Reading the interface of a minibinder against a SprT-like protein

The surface this binder covers, on a SprT-like domain-containing protein from Chloroflexota, spans helices, strands and loops, and mixes aromatic and aliphatic patches with charged side chains. The binder has 75 residues and three helices.

Target sequence: MPLATDAPALLSSAVRDLAYYLDQIWQNYFVDIARVNDVHIDYCYPWKSRLGLIRLSLDQKSTFIGINSLLQLRQVPEYVLVTTIAHELTHYAHGFGSPLPRACKHPHANKVVERELERRNLGEQLRCTDAWIDKYWYPFYDAQHAMICSVRSAQRKQKVLQRG

Starting binder sequence: SRRERRRRFFGPDLTEEDIREMDDQYEDYAELLASLEAMLANGEELTPDQRRALLIVKERIASYEILKERYLPPQ

All structures and binding changes here are computed, not measured. Each variant makes one substitution in the template, meaning the best design so far.

Binder Ala53, in the third helix, rests against target Val151. What happens to predicted affinity when Ala53 to Leu is introduced?

Result: Predicted affinity holds steady, and Ala53 stays. Leucine meets the same valine while binder Leu32 loses contact with it, so the added bulk may only redistribute the packing.

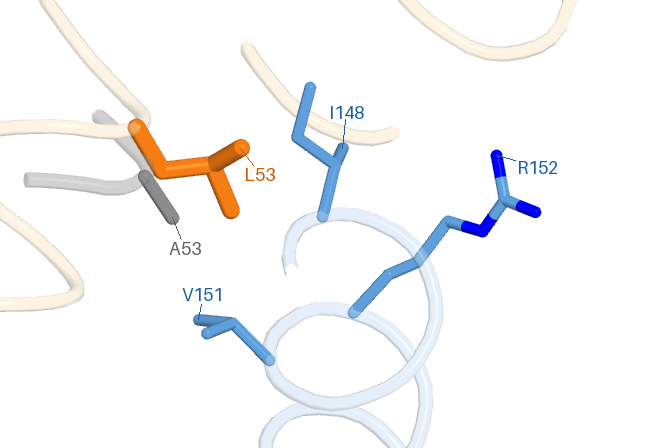
Ala53 to Leu, with the old side chain gray, the new one orange, and target Ile148, Val151 and Arg152 blue. These views use one predicted model apiece and draw its polar contacts as dashes; the description keeps to bonds found in a majority of the models.

Binder Arg3, in the first helix, lies near target Lys111, also positive. Would you expect Arg3 to Glu to loosen the binder's hold?

Result: No, it tightens the modelled hold, and this variant becomes the template. Glu3 lies against Lys111, though also near the target's negative Glu114. Relief of repulsion from the lysine is a likely reason, but salt bridges shift too: binder Arg5 gains one with target Asp130, and binder Arg6 loses one with target Asp134.

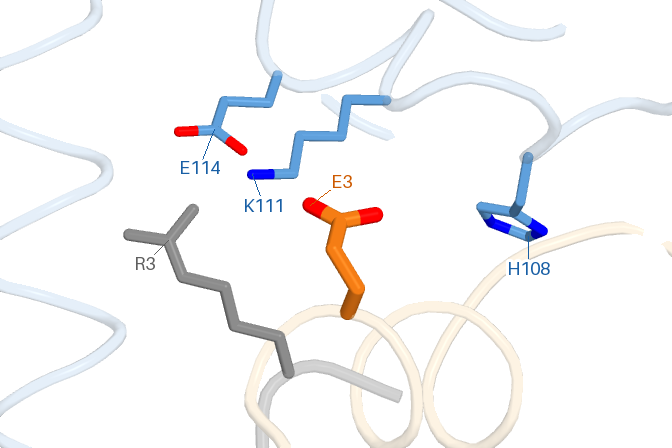
Arg3 to Glu, with target His108, Lys111 and Glu114.

Binder Met39, in the second helix, only grazes target Gln155 and Gln158. Is Met39 to Gln enhancing, neutral or detrimental for affinity?

Result: Neutral in the prediction, so Met39 remains. Gln39 hydrogen-bonds to Gln155, but that bond may do little more than replace bonds to water.

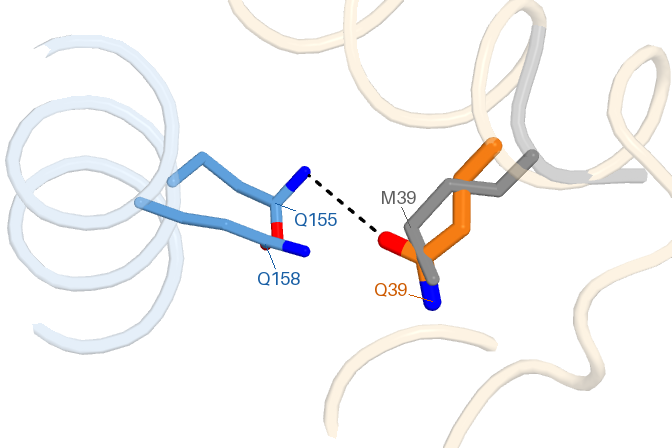
Met39 to Gln near target Gln155 and Gln158, with the old binder laid onto the new pose.

Binder Arg8, in the first helix, touches target Ser49 and hydrogen-bonds to its backbone, close to the target's positive Arg50. Is the Arg8 to Phe variant worse at binding than the template?

Result: Yes, it is predicted to be worse and is set aside. The ring hardly reaches either residue and cannot supply the hydrogen bond, a loss that seems to outweigh any relief of repulsion.

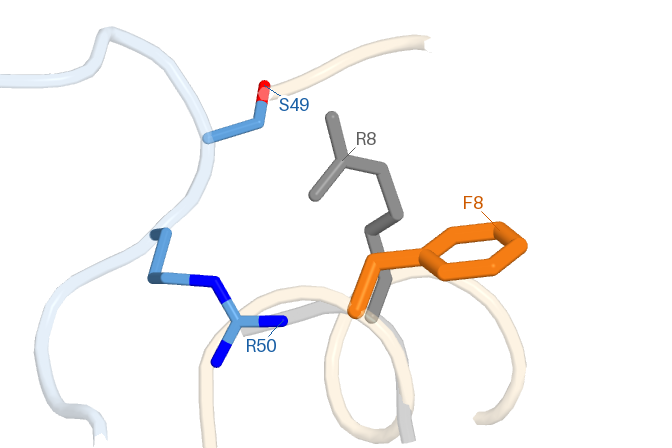
Arg8 to Phe, with target Ser49 and Arg50.

From the third helix, binder Gln50 hydrogen-bonds to target Gln155. What happens to affinity with Gln50 to Leu?

Result: Computed affinity falls, so Gln50 is kept. Leucine touches target Val151 and Gln155, but the hydrogen bond goes, as does the salt bridge from binder Asp28 to target Arg156. The new packing apparently cannot repay those losses.

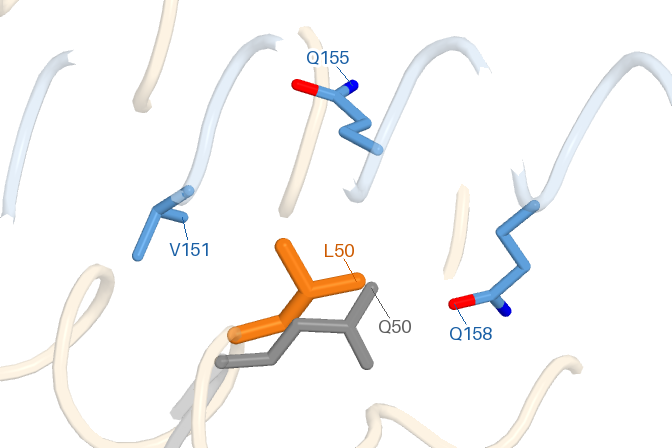
Gln50 to Leu, with target Val151, Gln155 and Gln158.

Binder Leu14, in the loop after the first helix, nestles against target Trp47, Arg50 and Leu53. Would Leu14 to Trp loosen the hold?

Result: No, the predicted hold is about the same, and Leu14 stays. Tryptophan keeps the Trp47 and Leu53 contacts but gives up Arg50, suggesting that this patch accepts a larger group without rewarding it.

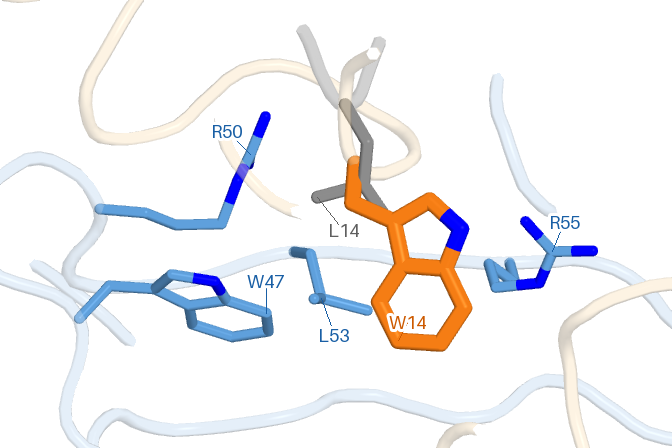
Leu14 to Trp, with target Trp47, Arg50, Leu53 and Arg55.

In the same loop, binder Phe10 sits against target Leu51, Thr84 and His87. How would you classify Phe10 to Thr: enhancing, neutral or detrimental?

Result: Detrimental to predicted affinity, so Phe10 remains. Threonine only brushes target Arg50, Gly52 and His108, and is probably too short to fill the space the ring occupies.

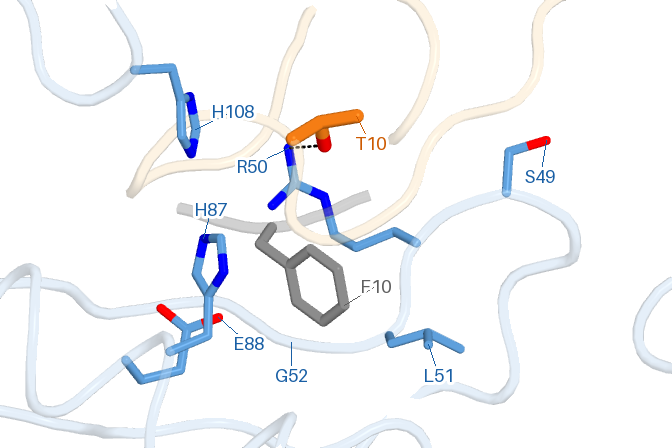
Phe10 to Thr, with target residues including Arg50, Leu51, His87 and His108.

Binder Arg5, in the first helix, forms salt bridges with target Asp130 and Asp134, bonds to the Asp130 backbone and touches target Ile133. Does the Arg5 to Gln variant bind worse than the template?

Result: No, it is computed to be equivalent, and Arg5 stays. Glutamine retains just a hydrogen bond to Asp134. Perhaps these salt bridges contribute little, or new contacts between the binder's loop and target His91 compensate.

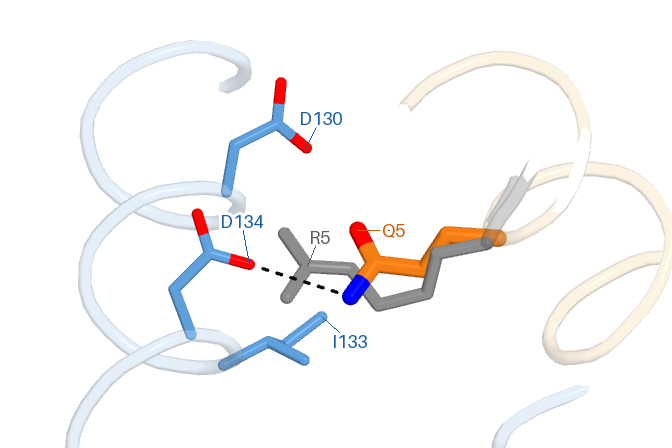
Arg5 to Gln, with target Asp130, Ile133 and Asp134.

Binder Asp28, in the second helix, pairs its charge with target Arg152 and Arg156. What does Asp28 to Phe do to affinity?

Result: Modelled affinity holds steady, and the template is unchanged. The ring lies against target Ile148, Cys149 and Arg152, so nonpolar contact plausibly makes up for the lost salt bridges.

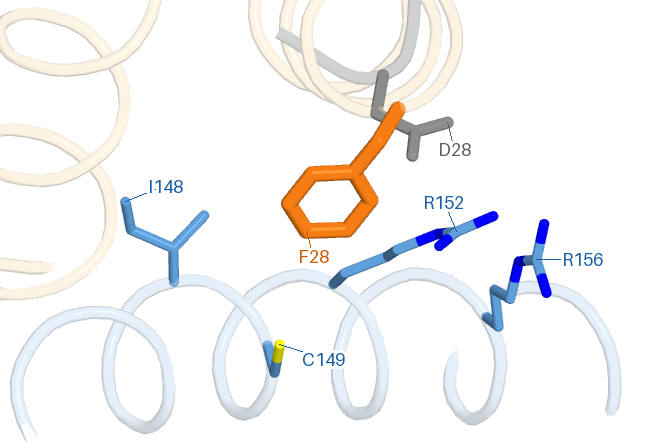
Asp28 to Phe, with target Ile148, Cys149, Arg152 and Arg156.

Late in the third helix, binder Tyr71 touches target Arg55 and Phe64, and its backbone hydrogen-bonds to Arg55. Would you expect Tyr71 to Phe to loosen the hold?

Result: No, the predicted hold is essentially unchanged, and Tyr71 stays. Phenylalanine makes the same contacts, which suggests that they do not need the hydroxyl.

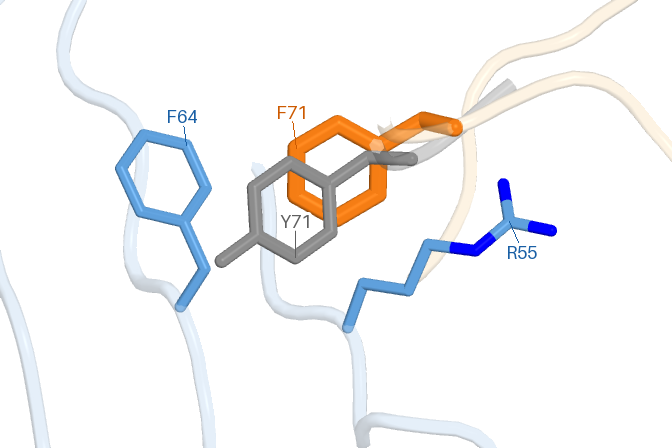
Tyr71 to Phe, with target Arg55 and Phe64.

Binder Arg7, in the first helix, leans on target His108. Is Arg7 to Tyr enhancing, neutral or detrimental?

Result: Neutral for computed affinity, so Arg7 remains. Tyrosine keeps the contact and adds a hydrogen bond to the His108 backbone. The contacts do not explain why this brings no gain.

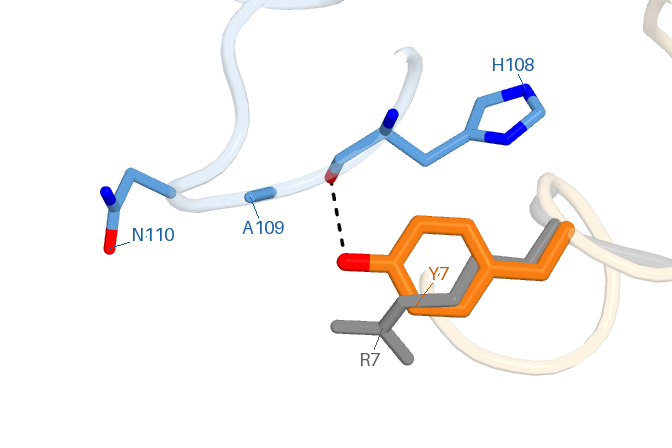
Arg7 to Tyr, with target His108, Ala109 and Asn110.

Binder Glu59, in the third helix, makes only glancing contact with target Gln72. Is the Glu59 to Ser variant worse at binding than the template?

Result: No, it is predicted to be better and becomes the template. Ser59 hydrogen-bonds to the backbone of target Tyr43, and binder Tyr29 gains contact with target Pro46. A short, uncharged side chain may fit this strand better, although nearby hydrogen bonds also rearrange.

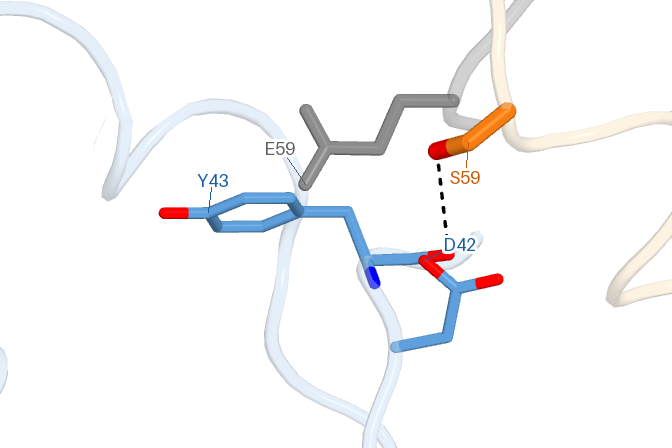
Glu59 to Ser near target Asp42 and Tyr43, with the old binder laid onto the new pose.

Next along the helix, binder Arg60 rests on target Tyr45. What happens to affinity when Arg60 to Phe is introduced?

Result: Predicted affinity rises, and Phe60 joins the template. The ring contacts target Cys44 as well as Tyr45, and binder Ser59 gains a hydrogen bond to target Gln72. This largely nonpolar patch probably suits a ring better than a charge.

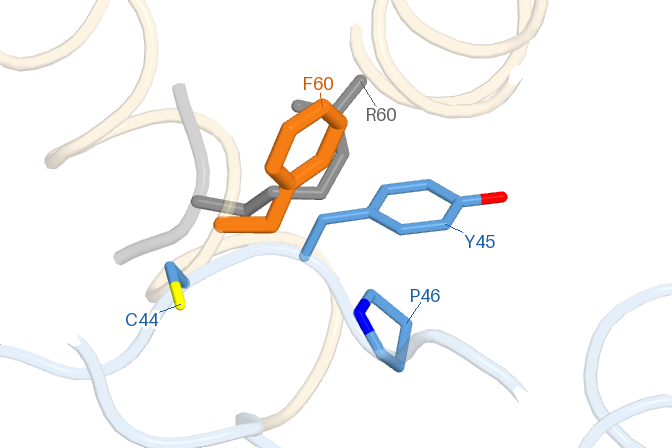
Arg60 to Phe, with target Cys44, Tyr45 and Pro46.

Binder Ser35, in the second helix, touches and hydrogen-bonds to target Gln155. Would Ser35 to Gly loosen the hold?

Result: No, the modelled hold is much the same, and Ser35 stays. Glycine scarcely reaches Gln155, which also loses its bond to binder Gln50. A new bond from the backbone of binder Leu32 to Gln155 may compensate.

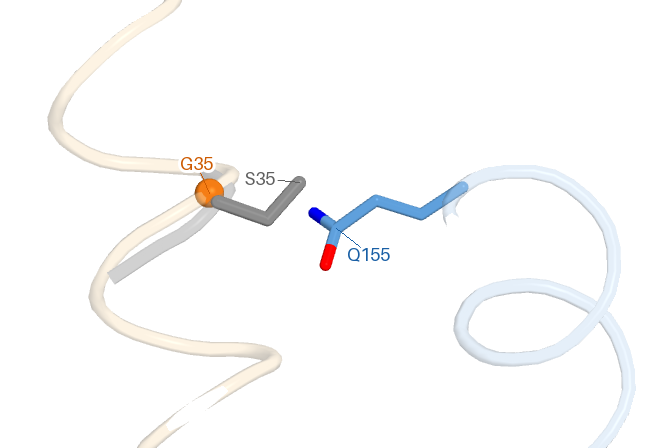
Ser35 to Gly, with target Gln155.

In the binder's loop, the backbone of Gly11 hydrogen-bonds to target Arg50 and Glu88. How would you classify Gly11 to Pro: enhancing, neutral or detrimental?

Result: Detrimental in the prediction, so Gly11 is kept. Proline touches Arg50 and preserves that bond, but loses the one to Glu88. Its lack of a backbone NH is a likely cause, and its rigid ring may also strain the loop.

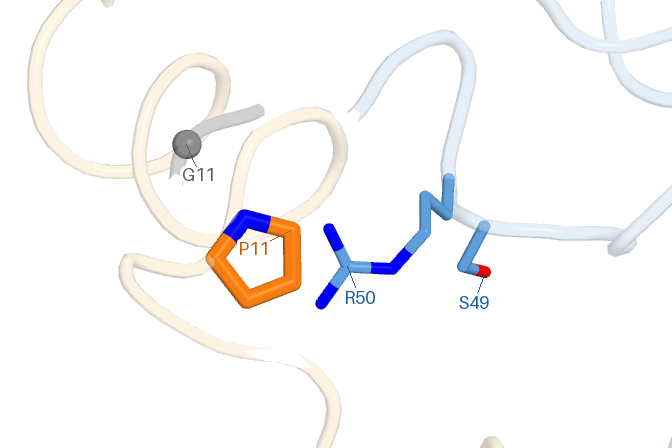
Gly11 to Pro near target Ser49 and Arg50, with the old binder laid onto the new pose.

Binder Arg52, in the third helix, lies against target Leu73 and Met147. Is the Arg52 to Gln variant a worse binder than the template?

Result: No, predicted binding is equivalent, and Arg52 remains. Glutamine keeps those contacts and hydrogen-bonds to target Gln144, so the positive charge appears dispensable.

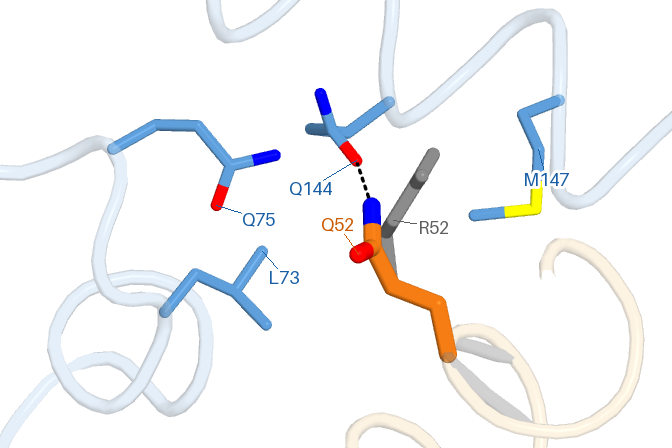
Arg52 to Gln, with target Leu73, Gln75, Gln144 and Met147.

Binder Arg6, in the first helix, touches target His87 and forms salt bridges with target Glu114 and Asp130. What happens to affinity with Arg6 to Gln?

Result: Computed affinity holds steady, and Arg6 stays. Gln6 hydrogen-bonds to His87 and Asp130 and, through its backbone, to target His108. These bonds seem to stand in for the salt bridges.

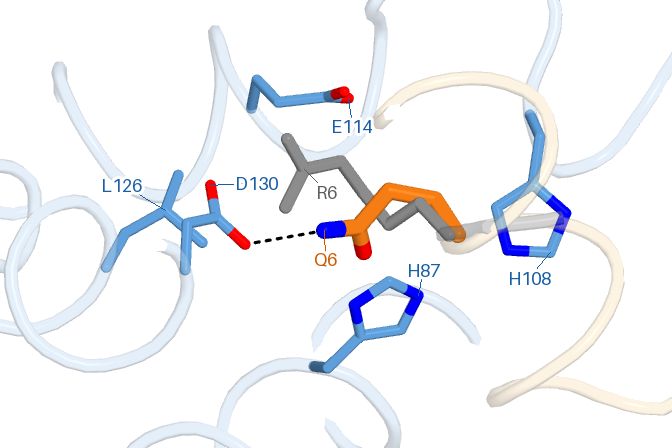
Arg6 to Gln, with target His87, His108, Glu114, Leu126 and Asp130.

Back in the loop, binder Phe10 still meets target Leu51, Thr84 and His87. Would you expect Phe10 to Tyr to loosen the hold?

Result: No, the predicted hold is about the same, and Phe10 stays. Tyrosine preserves the packing that threonine loses, supporting the idea that the ring is what matters.

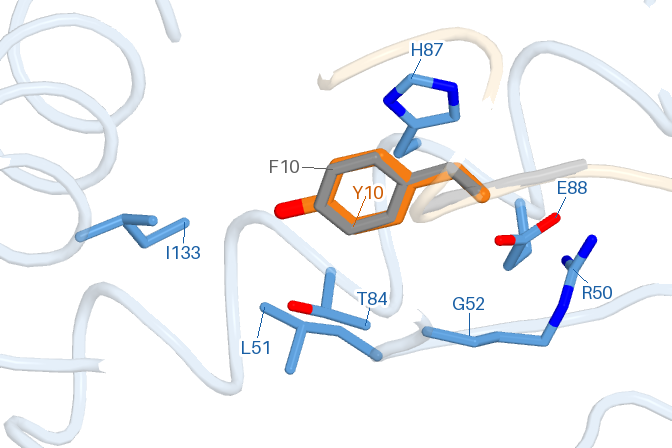
Phe10 to Tyr, with target residues including Leu51, Thr84 and His87.

In the current template, binder Tyr71 touches target Arg55, Leu56, Ser57, Thr63 and Phe64, and hydrogen-bonds to target Ser62. In this setting, is Tyr71 to Phe enhancing, neutral or detrimental?

Result: Neutral again for modelled affinity, so Tyr71 remains. The Ser62 bond gives way to simple contact, while the other packing and the backbone bond to Arg55 persist. The hydroxyl seems to add little.

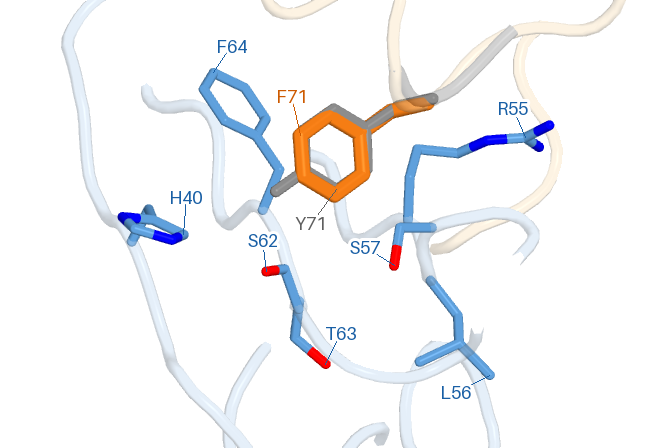
Tyr71 to Phe, with target residues including Arg55, Ser62 and Phe64.

The best design carries Arg3 to Glu, Glu59 to Ser and Arg60 to Phe. It is predicted to bind far better than the start, with a confidently modelled interface in which binder Glu3 forms a salt bridge with target Lys111.

Final binder sequence: SREERRRRFFGPDLTEEDIREMDDQYEDYAELLASLEAMLANGEELTPDQRRALLIVKSFIASYEILKERYLPPQ

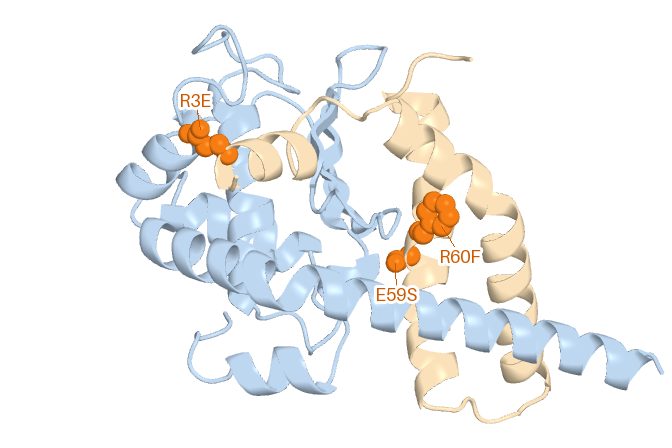
The final complex, with the target pale blue, the binder pale orange and the side chains that differ from the start as orange spheres.

Against this target, the predictions favor an acidic side chain at binder position 3 facing target Lys111, a small polar one at 59 beside target Tyr43, and an aromatic one at 60 against target Cys44 and Tyr45. In the binder's loop they favor a ring at 10, either Phe or Tyr, and glycine at 11 with its backbone free to bond. They also favor keeping binder Arg8 and Gln50 as polar partners for target Ser49 and Gln155. Binder Phe9 makes broad contact around target Leu51, Trp137 and Tyr138, though no variant tests it.

The choices to avoid, on these predictions, are threonine at binder position 10, proline at 11, phenylalanine at 8 and leucine at 50. Extra bulk at 14 or 53, or an added hydrogen bond at 7, 39 or 52, is tolerated but brings no expected gain in affinity.